User: The target is Adhesin, from Enterobacterales.

Target sequence: MLAGIILPGKKVPNVSTGIISESVAFSTKQLDKKFKHAADFDVTTTRKNGDTIAEYQTAIKSHLDNKTTYEHGTYLLVPESKVFFNPQTNNVVVVDKSGNFVSGWKLDPQTKQYENFINNGTLR

Starting nanobody, numbered sequentially along the chain: QVQLVESGGGSVQAGGSLRLSCAASGSTSNNFVFGWFRQAPGKEREGVAALFSGVGFKYYANSVKGRFTVSLDNAKNTVYLQMNSLKPEDTALYYCAAYYPKGLYLFNPEAYDYWGQGTQVTVSA

All structures and binding effects here are computed predictions, untested by experiment.

What happens in the first trial, with binder Tyr105 to Ala?

Advisor: The modelled interaction gets much weaker. In CDR3, Tyr105 rests against target His72 and Asn120 and shares a backbone hydrogen bond with target Ile118. With alanine, the nanobody has no reliable placement, suggesting that the large ring helps seat the loop. The starting design remains the reference, the best so far, on which each trial builds.

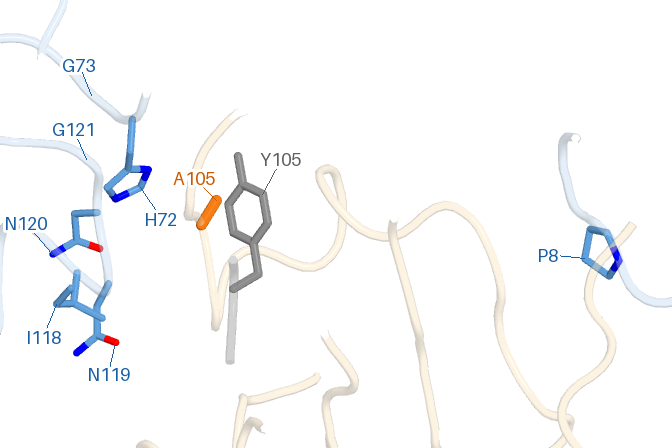
Binder Tyr105 to Ala, with the old side chain gray, the new one orange and target residues, including His72, Ile118 and Asn120, blue. In every panel, a dashed line is a polar contact in that particular model; a bond that most other predictions lack is treated as absent in the text.

User: What about binder Leu106 to Met?

Advisor: This strengthens the modelled interaction, and Met106 joins the reference. Both side chains at this CDR3 position touch target Ile118, but the pose shifts. Binder Val55 now reaches target Pro87, binder Phe57 meets target Ile118, and binder Tyr59 hydrogen-bonds to target Asn119, while binder Tyr105 loses its backbone bond to target Ile118. Flexible methionine may let CDR2 settle closer.

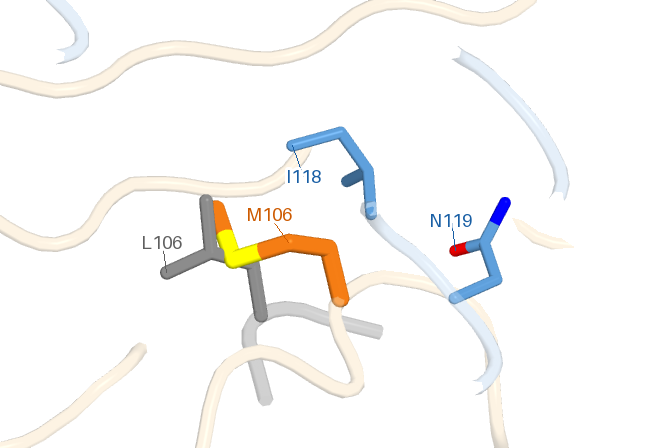
Binder Leu106 to Met beside target Ile118 and Asn119.

User: How does binder Phe107 to Leu fare?

Advisor: The modelled interaction becomes much stronger, so Leu107 is carried forward too. This CDR3 residue hydrogen-bonds to target Asn119 through its backbone before and after. As the pose shifts, binder Asn108 gains a hydrogen bond to the backbone of target Asn119, while those from binder Tyr59 to target Asn119 and binder Gly103 to target Tyr70 disappear. A smaller side chain may ease the loop's fit, though these contacts hardly explain so large a gain.

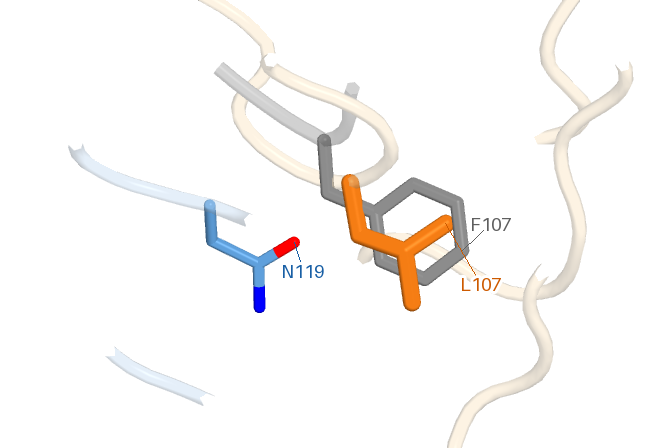
Binder Phe107 to Leu beside target Asn119.

User: And binder Tyr59 to Asp?

Advisor: It makes the modelled interaction far weaker, and Tyr59 stays. This CDR2 ring lies against target Tyr114 and Ile118, whereas the aspartate variant cannot be placed with confidence. A short, charged side chain is probably a poor partner for that largely nonpolar patch.

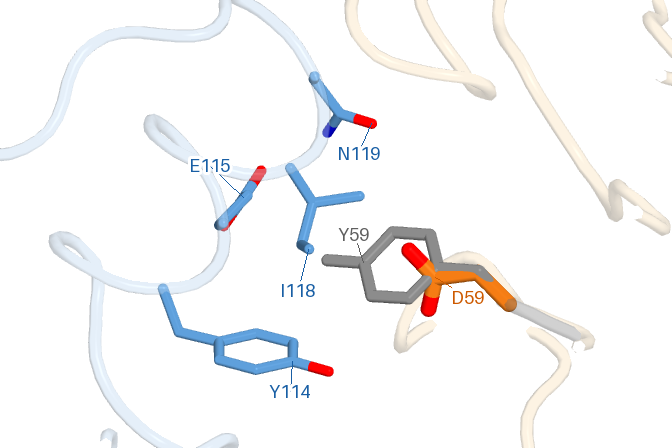
Binder Tyr59 to Asp, overlaid on the reference pose, with target Tyr114, Glu115, Ile118 and Asn119.

User: What does binder Phe52 to Val do?

Advisor: The modelled interaction weakens, leaving the reference unchanged. Valine at this CDR2 position still touches target Tyr70, as phenylalanine does, but binder Phe57 loses contact with target Phe85. The larger ring may both cover the target tyrosine better and support its own loop.

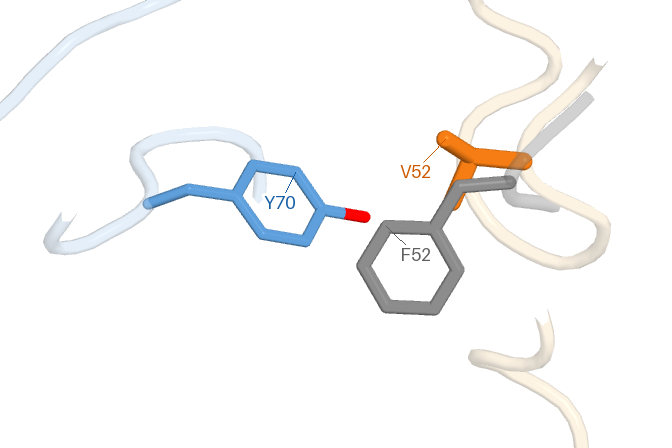
Binder Phe52 to Val beside target Tyr70.

User: And binder Phe52 to Asn?

Advisor: Here too the modelled interaction is weaker, so Phe52 is retained. Asparagine replaces packing against target Tyr70 with a hydrogen bond to it. Binder Leu104 gains contact with target Pro87, but binder Val55 and Phe57 part from target Pro87 and Phe85, respectively. Both mutations suggest that an aromatic ring serves this spot better than a small side chain, polar or not.

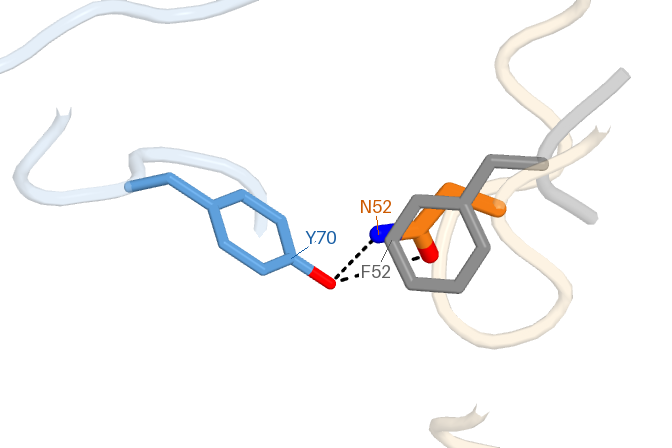
Binder Phe52 to Asn beside target Tyr70.

User: What comes of binder Leu104 to Tyr?

Advisor: The modelled interaction gets much weaker, and the mutation is dropped. In CDR3, Leu104 nestles among target Tyr70, His72 and Phe85, with its backbone hydrogen-bonded to that histidine. Tyrosine keeps all this, reaches target Pro87 and hydrogen-bonds to the backbone of target Thr68. However, the pose shifts and binder Val55 loses target Pro87. The extra bulk may disturb the overall fit despite the added contacts.

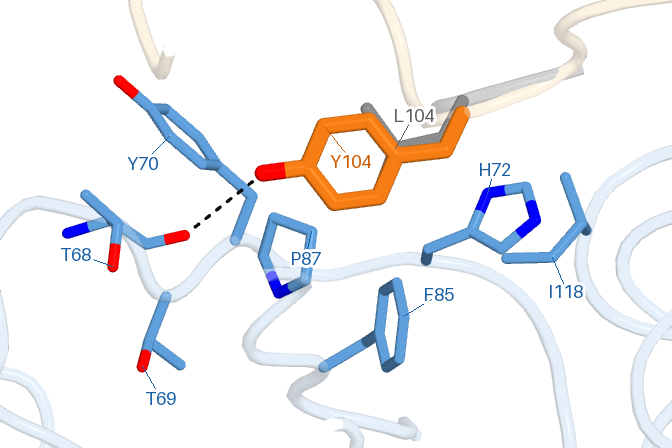
Binder Leu104 to Tyr among target residues including Thr68, Tyr70, His72, Phe85 and Pro87.

User: How about binder Gly103 to Tyr?

Advisor: The result is a far weaker modelled interaction, so Gly103 stays. This CDR3 glycine only grazes target Tyr70, Glu71 and His72, and tyrosine merely brushes the latter two. Binder Leu104 gains target Pro87, and binder Tyr105 gains target Asn119 and Gly121, but binder Phe57 and Tyr59 both lose target Ile118. Glycine's small size or backbone freedom may let both loops engage together.

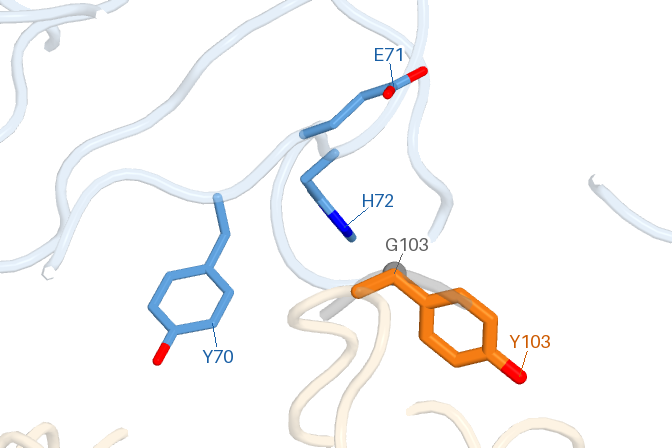
Binder Gly103 to Tyr near target Tyr70, Glu71 and His72.

User: What happens with binder Leu104 to Asn?

Advisor: The modelled interaction weakens sharply, and the reference keeps Leu104. Leucine's packing against target Tyr70, His72 and Phe85 gives way to a complex with no dependable arrangement. Asparagine is similar in size but polar, so together with the tyrosine trial, this suggests that the site needs both moderate size and hydrophobic character.

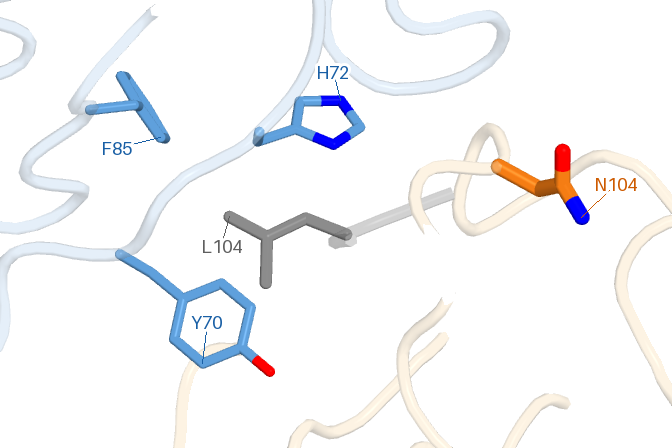
Binder Leu104 to Asn, overlaid on the reference pose, with target Tyr70, His72 and Phe85.

User: And binder Met106 to Ile?

Advisor: That leaves the modelled interaction much weaker, so Met106 remains. Methionine leans on target Ile118, while the isoleucine variant finds no convincing pose. Leucine also makes that contact in the starting design, so hydrophobicity alone is unlikely to be the issue. Isoleucine branches right next to the backbone, which this part of CDR3 may not accommodate.

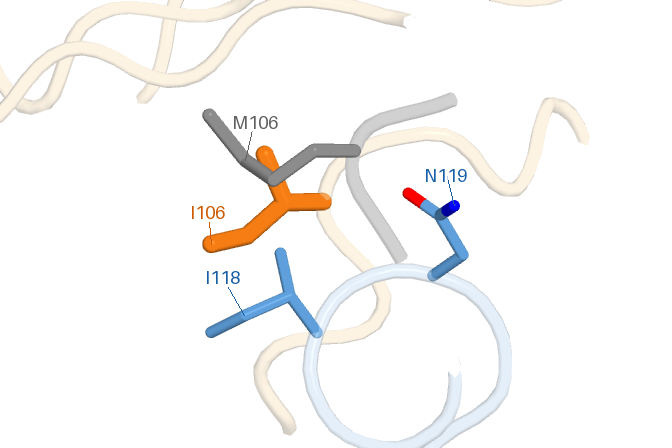
Binder Met106 to Ile beside target Ile118 and Asn119.

User: What is the effect of binder Val55 to Ile?

Advisor: The modelled interaction gets stronger, and Ile55 enters the reference. Like valine, it sits in CDR2 against target Thr68, Tyr70 and Pro87 and hydrogen-bonds through its backbone to target Gln88. Elsewhere, the backbone bond between binder Tyr105 and target Ile118 returns. The added carbon plausibly fills the same space more snugly.

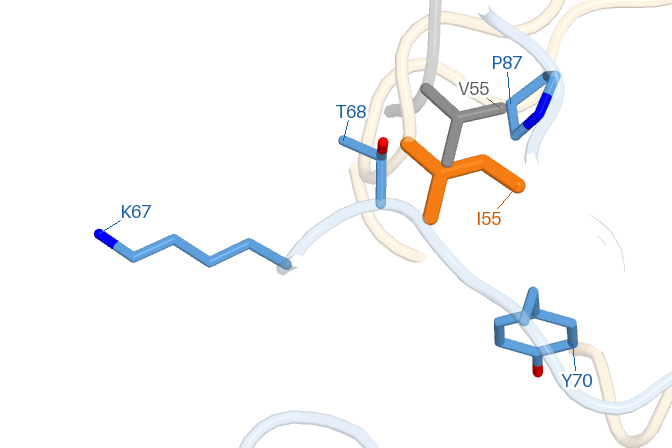
Binder Val55 to Ile with target Lys67, Thr68, Tyr70 and Pro87.

User: How does binder Glu110 to Lys turn out?

Advisor: The modelled interaction is essentially unchanged, and the reference keeps Glu110. Neither residue at this CDR3 position makes lasting contact with the target, which probably explains why reversing the charge matters so little. Binder Pro101 picks up packing against target Tyr70, without evident benefit.

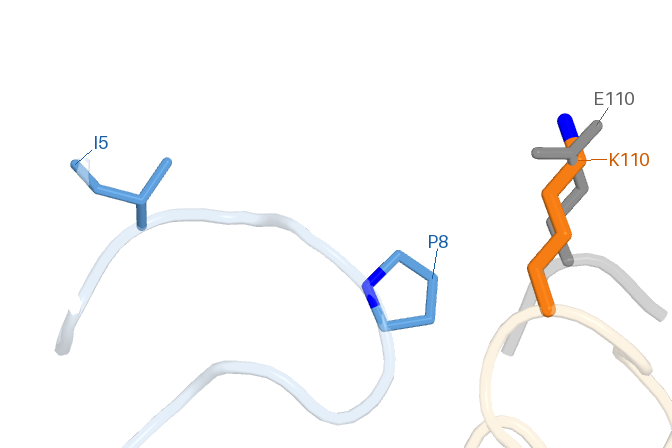
Binder Glu110 to Lys with target Ile5 and Pro8.

User: What about binder Tyr105 to Ser?

Advisor: A much weaker modelled interaction follows, so Tyr105 stays. Tyrosine contacts target His72 and Asn120 and bonds to the backbone of target Ile118, but with serine the nanobody's position becomes uncertain. As with alanine, the missing ring is the likely cause, and a hydroxyl on a short side chain does not make up for it.

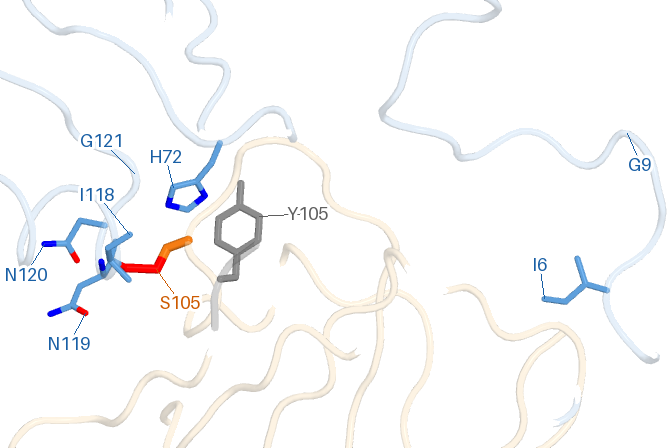
Binder Tyr105 to Ser with target residues including His72, Ile118 and Asn120.

User: And binder Tyr59 to Phe?

Advisor: The modelled interaction holds about level, and Tyr59 remains in the reference. Phenylalanine preserves the packing against target Tyr114 and Ile118 and also touches target Glu115. Set beside the aspartate trial, this suggests that the ring does the work and the hydroxyl is dispensable.

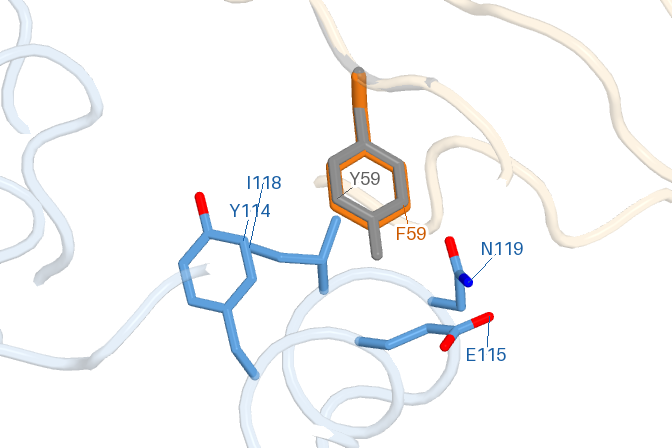
Binder Tyr59 to Phe with target Tyr114, Glu115, Ile118 and Asn119.

User: What does binder Ile55 to Phe do?

Advisor: It greatly weakens the modelled interaction, so Ile55 is kept. Phenylalanine still meets target Thr68, Tyr70 and Pro87, but packing against target Gln88 replaces the backbone hydrogen bond to it. Binder Gly56 loses its own backbone bond to that glutamine, and binder Phe57 loses target Phe85 and Ile118. The ring seems too bulky for a space that suits valine and, better still, isoleucine.

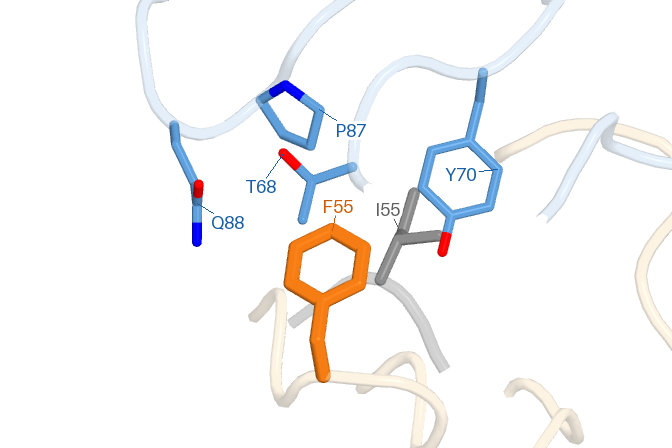
Binder Ile55 to Phe with target Thr68, Tyr70, Pro87 and Gln88.

User: Which design is best overall, and what does this target want from a binder?

Advisor: The best design combines Val55 to Ile, Leu106 to Met and Phe107 to Leu, and its modelled interaction is much stronger than the starting nanobody's, with a confidently predicted interface.

Final sequence: QVQLVESGGGSVQAGGSLRLSCAASGSTSNNFVFGWFRQAPGKEREGVAALFSGIGFKYYANSVKGRFTVSLDNAKNTVYLQMNSLKPEDTALYYCAAYYPKGLYMLNPEAYDYWGQGTQVTVSA

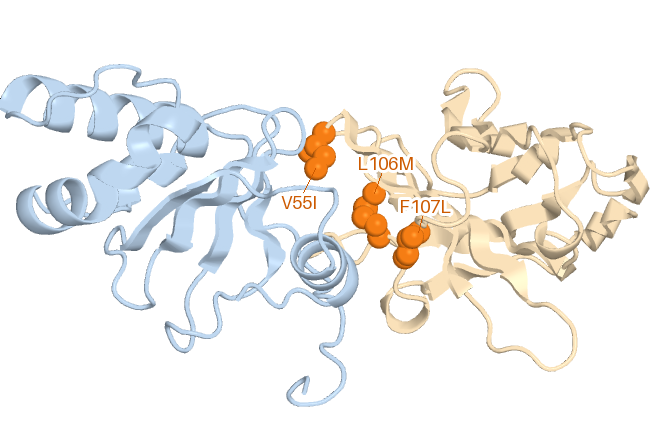
The whole final complex, with the target pale blue, the binder pale orange and the side chains that differ from the start as orange spheres.

The predictions favor closely fitted nonpolar side chains supported by backbone hydrogen bonds. In CDR2, that means an aromatic ring at binder position 52 against target Tyr70, isoleucine at 55 against target Thr68, Tyr70 and Pro87, and tyrosine or phenylalanine at 59 against target Tyr114 and Ile118. Binder Phe57 spans target Phe85, Pro87 and Ile118, though no trial varies it.

In CDR3, they favor glycine at binder position 103, leucine at 104 among target Tyr70, His72 and Phe85, tyrosine at 105 against target His72 and Asn120, flexible methionine at 106 on target Ile118, and leucine over phenylalanine at 107. Hydrogen bonds from the binder's backbone to target Tyr70, His72, Gln88, Ile118 and Asn119 accompany this packing, while the charge at binder position 110 appears unimportant.

In the binder, the predictions argue against small replacements for the rings at 52, 59 and 105, bulky aromatics at 55, 103 and 104, a polar side chain at 104, and branching next to the backbone at 106.